# Side-chain substitutions in a nanobody designed against an acyl carrier protein

Target, an acyl carrier protein from Prevotellaceae: MERKELTEKVKECIKSSLSDVKAVDELNDDTPLIAEDGETGLFDNSLCVLEVTSGLVTEFEVDPAIFKKESFKNVATLVDTIEEALGKK

Starting binder, a 116-residue nanobody (VHH): EVQLVESGGGLVQAGGSLGLSCSASGLSVSIAISGWYRQAPGKQREFVARIFINGRTGYADTVKGRFTISRDNAKNTVYLQMNSLKPEDTAVYYCSSFDPDLDTYWGQGTLVTVSS

Folding the sequences together gives this model.
Amino acid sequence: MERKELTEKVKECIKSSLSDVKAVDELNDDTPLIAEDGETGLFDNSLCVLEVTSGLVTEFEVDPAIFKKESFKNVATLVDTIEEALGKK
Amino acid sequence: EVQLVESGGGLVQAGGSLGLSCSASGLSVSIAISGWYRQAPGKQREFVARIFINGRTGYADTVKGRFTISRDNAKNTVYLQMNSLKPEDTAVYYCSSFDPDLDTYWGQGTLVTVSS
């Protein structure tokens, strides 16, 4: 799967997973997800984190254990994590 | 400190049933993605079953229809009911939980041996 296509599928999965949780604006590759320094990112509570992780696990058939704090810095780093997991298959 | 402790493993004849438990402390299973994995001697650890916070479940193809994962939030425990057991199900079974802090925890495992 090409990276551009993977990126769009990840963005769609984020929006779908949060559709009943919070409004999600336009997503860019640099959209922050979980703020490292205490700033608010898109995933600003435990429900957001768990809903999106569950959606990604389901959509891409990946193990939740692949996701680390570094994975959720922004959309691009999340796509990196998934791309790596899919390539190891 | 988070601990996951599996129990219920043992020796069972092929065609039999066995129930595993995973008791959690230091983490609430109601806000975690929990699952079961297994590892046979000389093989890689493989996914068996998973339960999401909303109660949806997923299974490896090799166990669908025979195994059932469930959760009791009041007891903070995750279960794996294994039916129609085969010798190929022989493995050490591990409980796993992924919490909102992006940490994955593992138990020490419980041995299941299925004799023919």

The site is largely helical, running from target Ser46 to Thr58 and continuing through a loop and helix segment from Val62 to Phe72. The nanobody approaches it with all three complementarity-determining regions (CDRs) and with framework Tyr37, which hydrogen-bonds to target Asp63. Residues are numbered sequentially along each chain, without an antibody numbering scheme.

All structures and binding effects described here are computed, and none has been measured in an experiment. Each variant carries substitutions in the binder and is compared with the parent, the best design up to that point.

## 1. p.Phe52Asn and p.Pro100Asn

In the starting binder, Phe52 of CDR2 lies against target Ser54 and Val57, and Pro100 of CDR3 rests on target Ser46 and Leu50. Replacing both with asparagine is predicted to destabilize the complex greatly.

Asn52 hydrogen-bonds to target Ser54 but no longer reaches Val57, while Asn100 keeps the proline's partners. Binder Tyr37 and Arg50 lose their polar links to target Asp63. The new hydrogen bond probably cannot repay these losses, though the cost cannot be assigned to either substitution.

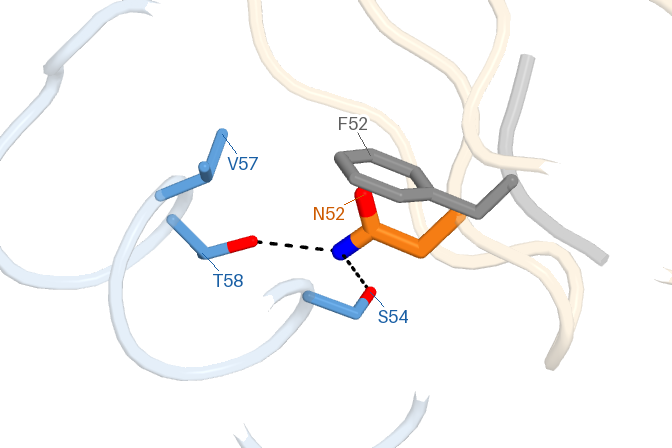
The p.Phe52Asn substitution near target Ser54, Val57 and Thr58, with the old side chain gray, the new one orange and target residues blue. Only one of the repeated predictions is pictured each time, with dashes for its possible hydrogen bonds; a bond that most other predictions lack is treated as absent in the text.

## 2. p.Phe98Tyr

Phe98 of CDR3 sits centrally, touching target Thr53, Pro64 and Phe67. Adding a hydroxyl to its ring leaves predicted affinity essentially unchanged, and the parent stays.

Tyr98 keeps target Thr53 and Pro64, adds Leu50 and Ala65, and hydrogen-bonds to the backbone of Phe67. A hydroxyl must shed water to enter an interface, so its new bond may only break even.

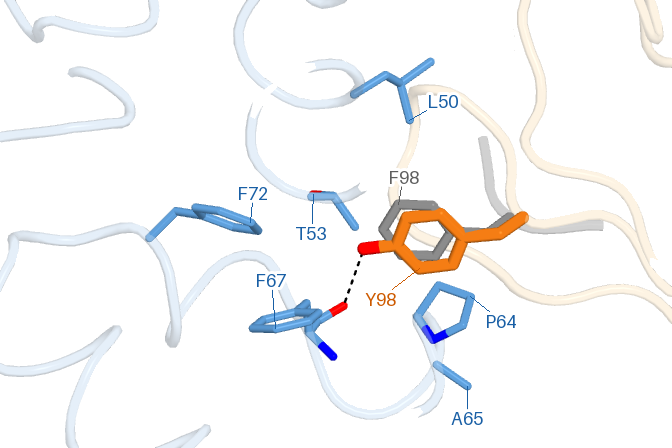
The p.Phe98Tyr substitution among target Leu50, Thr53, Pro64, Ala65 and Phe67.

## 3. p.Ile33Val

Ile33 of CDR1 presses against target Thr53 and Ser54. Valine keeps the branched shape but is one carbon shorter. By the model, this variant is far less likely to bind.

No reliable arrangement of the complex emerges, so there are no new contacts to inspect. The size of the penalty suggests that this position needs a close fit as well as a nonpolar side chain.

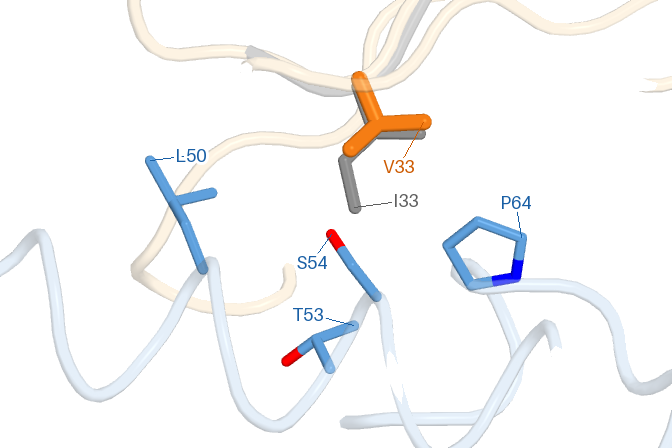
The p.Ile33Val variant laid onto the parent's pose, near target Leu50, Thr53, Ser54 and Pro64.

## 4. p.Arg50Trp and p.Thr104Ile

Arg50 of CDR2 lies along target Val57 and Pro64 and forms a salt bridge with Asp63. Thr104 of CDR3 touches target Ala65. With tryptophan and isoleucine in their places, predicted affinity falls steeply.

The model cannot place the binder with confidence. A rigid indole may fit poorly where a flexible arginine lay, but the isoleucine could also contribute.

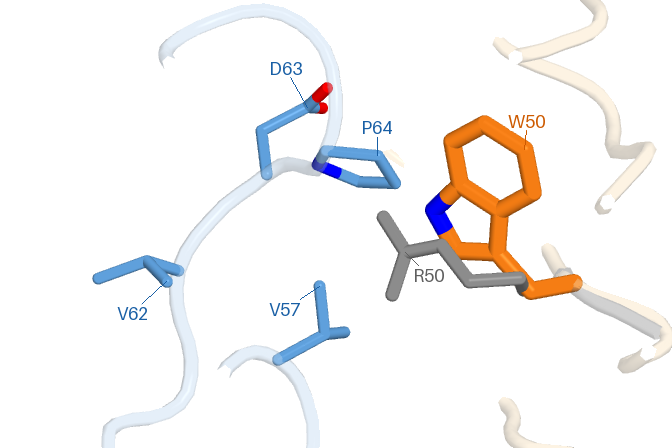
The p.Arg50Trp substitution laid onto the parent's pose, beside target Val57, Asp63 and Pro64.

## 5. p.Pro100Phe and p.Thr104Asn

This variant puts an aromatic ring in place of binder Pro100, next to target Ser46 and Leu50, and an amide in place of Thr104, next to target Ala65. The pair is predicted to be strongly destabilizing.

Phe100 finds no partners beyond those of proline, and Asn104 only grazes target Ala65. Binder Ile33 loses target Thr53 and picks up Pro64. Extra bulk at position 100 may disturb the neighboring fit, although the effect of Asn104 cannot be separated from it.

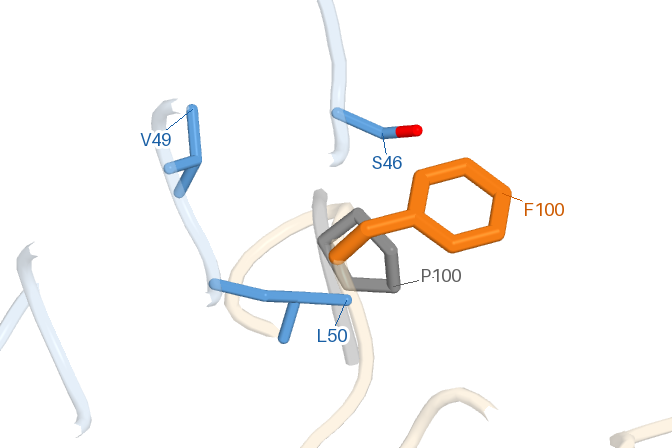
The p.Pro100Phe substitution beside target Ser46, Val49 and Leu50.

## 6. p.Ile53Thr

Binder Ile53, in CDR2, contacts target Leu50. Threonine is smaller and more polar, yet similarly branched. The variant is about as likely to bind as the parent, by the model, and is not carried forward.

Thr53 of the binder still meets target Leu50, presumably through its methyl group. The salt bridge between binder Arg50 and target Asp63 disappears without an evident net penalty, which suggests that it is dispensable.

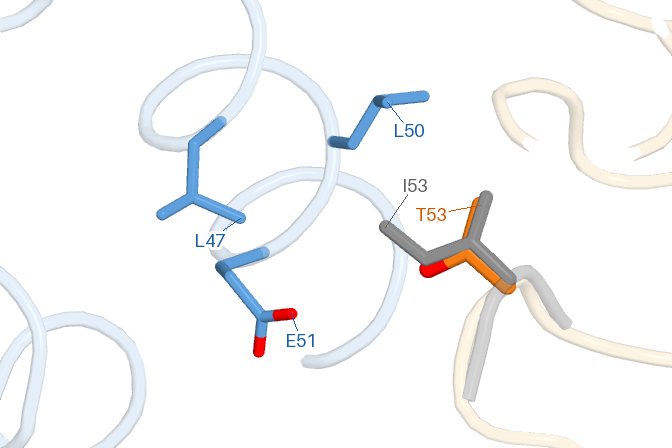
The p.Ile53Thr substitution near target Leu47, Leu50 and Glu51.

## 7. p.Arg50Ala

Cutting binder Arg50 back to alanine removes both the charge that faces target Asp63 and the long chain that covers Val57 and Pro64. A large drop in predicted affinity follows.

The complex has no dependable pose. Since variant 6 tolerates losing the salt bridge, the missing cover over the nonpolar target residues is the likelier cause.

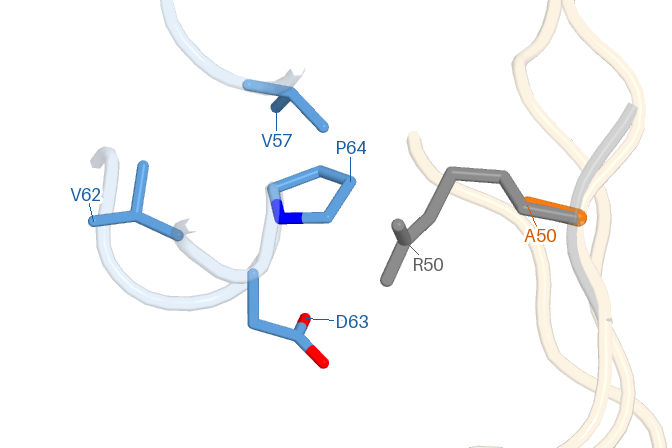
The p.Arg50Ala variant laid onto the parent's pose, near target Val57, Asp63 and Pro64.

## 8. p.Ile33Phe and p.Phe52Met

Binder Ile33 and Phe52 share target Ser54, with the first also touching Thr53 and the second Val57. Both replacements are hydrophobic, but they differ in shape from the originals. Together they are predicted to destabilize the complex severely.

The placement of the binder becomes uncertain. Phenylalanine may crowd the helix, or methionine may cover it less well than a ring does. Preserving hydrophobicity is evidently not enough here.

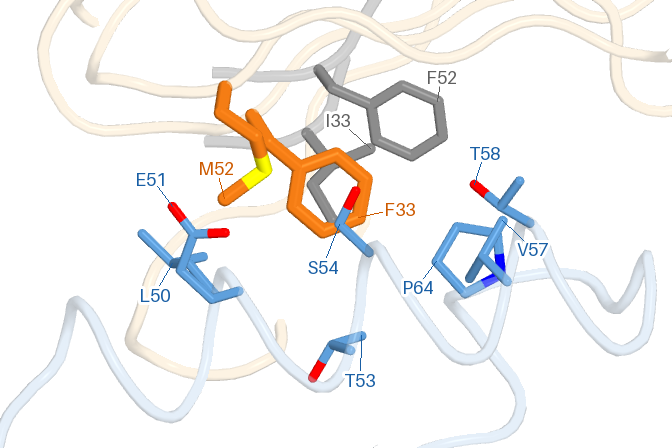
The p.Ile33Phe and p.Phe52Met substitutions near target Thr53, Ser54 and Val57.

## 9. p.Leu102Asn

Leu102 of CDR3 lies against target Lys68, Lys69 and Phe72. Asparagine is similar in size but polar. The model makes this variant much less likely to bind.

It yields no trustworthy pose. The aromatic ring and the hydrocarbon stems of the lysines offer a mostly nonpolar surface, where an amide would probably lose water without finding hydrogen-bond partners.

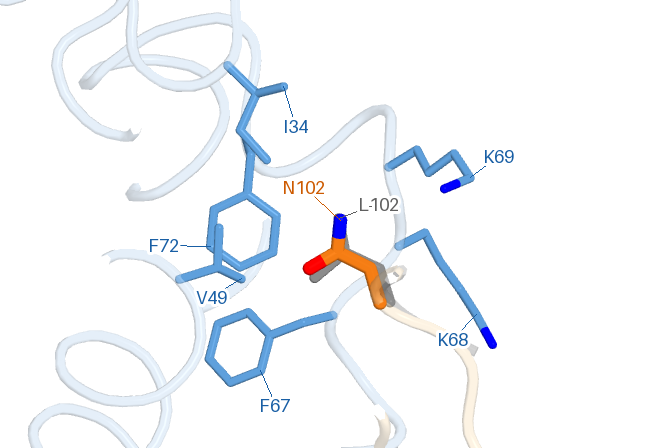
The p.Leu102Asn substitution near target Lys68, Lys69 and Phe72.

## 10. p.Ile33Asn and p.Thr104Val

Here binder Ile33, which meets target Thr53 and Ser54, becomes polar, while Thr104, beside target Ala65, becomes nonpolar. Predicted affinity falls sharply.

The model settles on no clear binding geometry. The sensitivity seen in variant 3 makes position 33 the main suspect, but this pair cannot establish that.

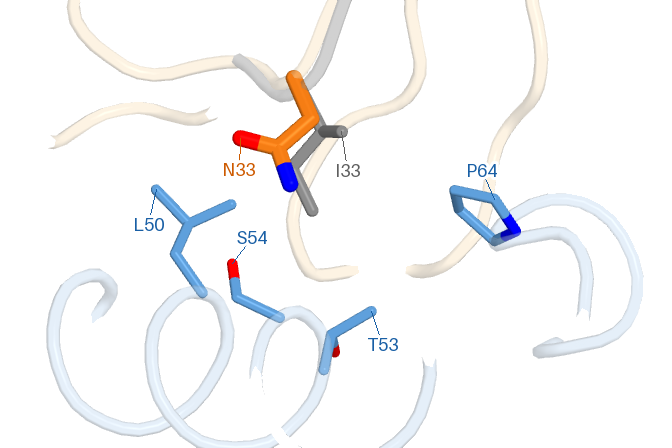
The p.Ile33Asn substitution laid onto the parent's pose, near target Thr53 and Ser54.

## 11. p.Arg50Val and p.Phe52Thr

Two large CDR2 residues give way to small branched ones: Arg50, which contacts target Val57, Asp63 and Pro64, and Phe52, which contacts target Ser54 and Val57. Predicted affinity holds roughly steady, so the parent is retained.

The binder shifts on the target. Val50 only brushes target Ser54 and Thr58, and Thr52 hydrogen-bonds to Glu51. Binder Tyr37 moves its hydrogen bond from target Asp63 to the Val62 backbone and gains Pro64, while Ile33 gains target Leu50. These contacts appear to compensate, so the need for large residues at positions 50 and 52 may be specific to the original pose.

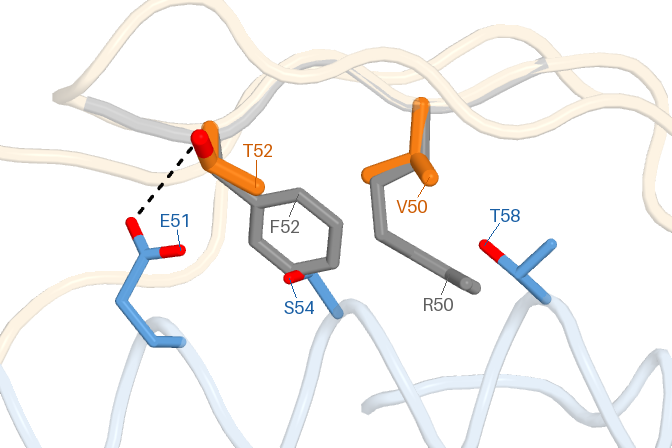
The p.Arg50Val and p.Phe52Thr substitutions, with the old binder laid onto the new pose, near target Glu51, Ser54 and Thr58.

## 12. p.Phe98Leu and p.Leu102Ala

Both substitutions shrink CDR3 side chains: Phe98, against target Thr53, Pro64 and Phe67, and Leu102, against target Lys68, Lys69 and Phe72. The combination is predicted to destabilize the complex.

Leu98 retains only target Thr53, and Ala102 only Phe72. Nearby contacts rearrange, with binder Ile33 leaving target Ser54 and Trp106 replacing Thr104 at target Ala65. Thinner packing is a plausible cause, but either substitution could be responsible.

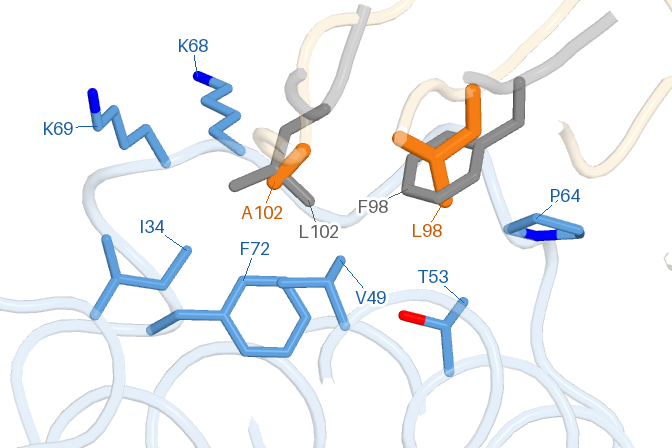
The p.Phe98Leu and p.Leu102Ala substitutions near target Thr53, Pro64, Lys68, Lys69 and Phe72.

## 13. p.Ile31Leu and p.Ile53Val

Binder Ile31, in CDR1, makes only glancing contact with target Leu50, while Ile53 rests against it. With these two conservative substitutions, predicted affinity rises. The variant becomes the parent, carrying Leu31 and Val53 forward.

Both new residues touch target Leu50 much as the old ones do. The contacts do not explain the gain, and neither substitution can be credited alone.

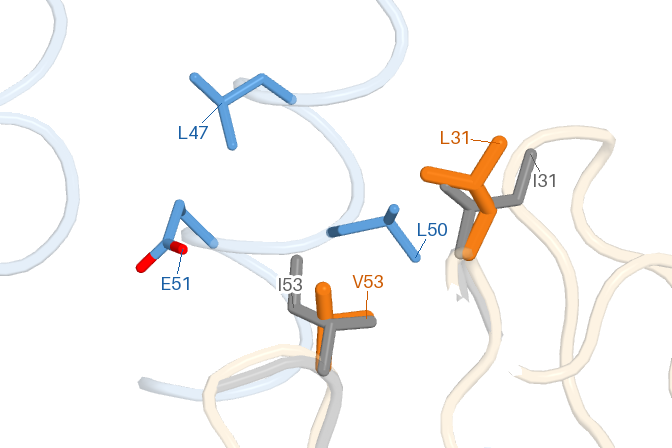
The p.Ile31Leu and p.Ile53Val substitutions near target Leu47, Leu50 and Glu51.

## 14. p.Ile33Asn

Asparagine now replaces binder Ile33, against target Thr53 and Ser54, as the only change to the new parent. The variant is far less likely to bind, by the model.

Again no pose is convincing. This substitution alone could therefore account for the result of variant 10. Although its target neighbors carry hydroxyls, position 33 seems to depend on a fitted hydrocarbon surface.

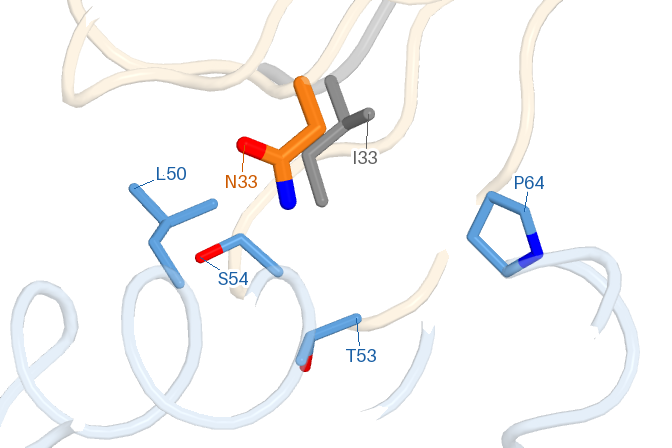
The p.Ile33Asn substitution near target Leu50, Thr53, Ser54 and Pro64.

## 15. p.Pro100Ala

Binder Pro100 contacts target Ser46 and Leu50, and its ring constrains the CDR3 backbone. Exchanging it for alanine is predicted to stabilize the complex, and Ala100 joins the parent.

The partners are unchanged, so contacts alone give no explanation. Alanine may let the loop relax while staying small and nonpolar, unlike the asparagine and phenylalanine of variants 1 and 5.

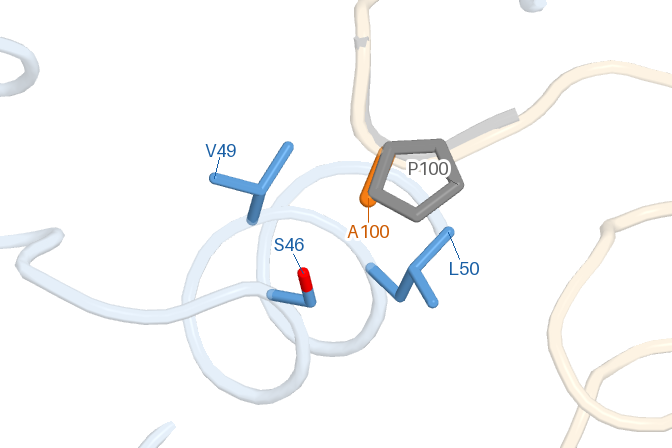
The p.Pro100Ala substitution beside target Ser46, Val49 and Leu50.

## 16. p.Phe98Met and p.Leu102Gln

Flexible methionine replaces binder Phe98 at target Thr53, Pro64 and Phe67, and glutamine replaces Leu102 at target Lys68, Lys69 and Phe72. Predicted affinity falls, and the parent stands.

Met98 loses target Phe67, while Gln102 gains it and gives up Lys69. A backbone hydrogen bond appears between binder Asp101 and target Lys69, but binder Ile33 loses target Ser54 and Thr104 loses Ala65. Those same losses occur in variant 12, hinting that the ring at position 98 helps seat its neighbors. The polar glutamine may also carry a cost.

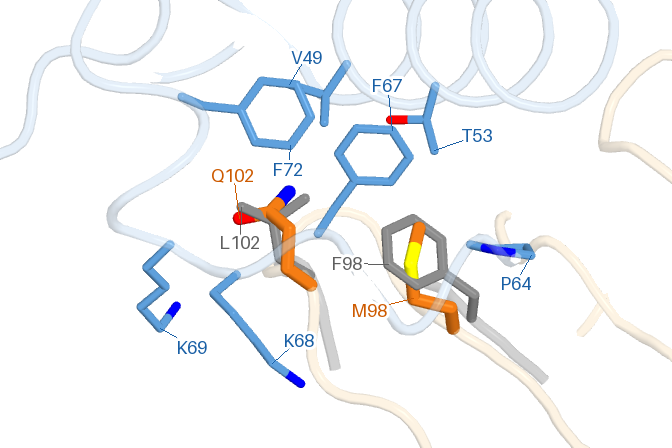
The p.Phe98Met and p.Leu102Gln substitutions among target Thr53, Pro64, Phe67, Lys68 and Phe72.

## 17. p.Leu102Ala

Binder Leu102, against target Lys68, Lys69 and Phe72, is shortened to alanine with Phe98 left in place. By the model, the variant is more likely to bind, and it becomes the parent.

Ala102 keeps target Lys68 and Phe72, and binder Phe98 now also reaches target Val49. A smaller nonpolar residue may allow the ring to settle deeper. This points to p.Phe98Leu as the liability in variant 12, although the parents differ.

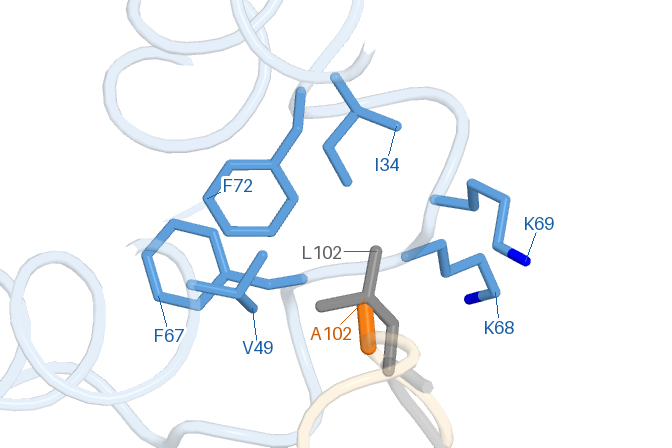
The p.Leu102Ala substitution near target Val49, Lys68, Lys69 and Phe72.

## The resulting design

Variant 17 is the best overall: EVQLVESGGGLVQAGGSLGLSCSASGLSVSLAISGWYRQAPGKQREFVARIFVNGRTGYADTVKGRFTISRDNAKNTVYLQMNSLKPEDTAVYYCSSFDADADTYWGQGTLVTVSS

It carries p.Ile31Leu, p.Ile53Val, p.Pro100Ala and p.Leu102Ala. Its predicted affinity is far above that of the starting binder, and its interface is modelled with confidence. Binder Arg50 still covers target Val57 and Pro64 but lacks the salt bridge, and binder Arg56 hydrogen-bonds to target Thr58.

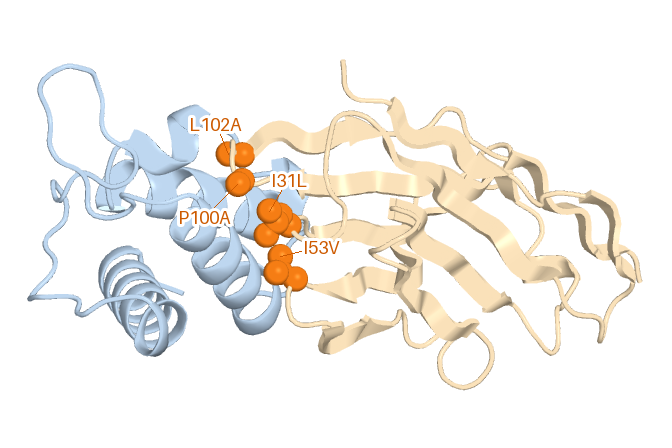
The final complex, with the target pale blue, the binder pale orange and the side chains that differ from the start as orange spheres.

## What this target wants from a binder

The predictions favor a closely fitted, mostly nonpolar interface. At its center are binder Ile33, against target Thr53 and Ser54, and an aromatic ring at position 98, against target Val49, Thr53, Pro64 and Phe67. Tyrosine serves about as well as phenylalanine there. In the original pose, binder Arg50 and Phe52 cover target Val57, and Tyr37 hydrogen-bonds to target Asp63. Smaller residues at 50 and 52 are tolerated as a valine and threonine pair that shifts the pose.

Around this core, the model prefers alanine at binder positions 100 and 102, and Leu31 with Val53 near target Leu50. Thr104 is never varied alone, so its requirements remain open.

The predictions argue against shortening Ile33 or making it polar, and against Ala50 or Asn102. Less directly, they disfavor removing the ring at 98 or placing a bulky or polar residue at 100. No variant that adds a hydrogen bond improves predicted affinity, so shape and nonpolar fit deserve attention first.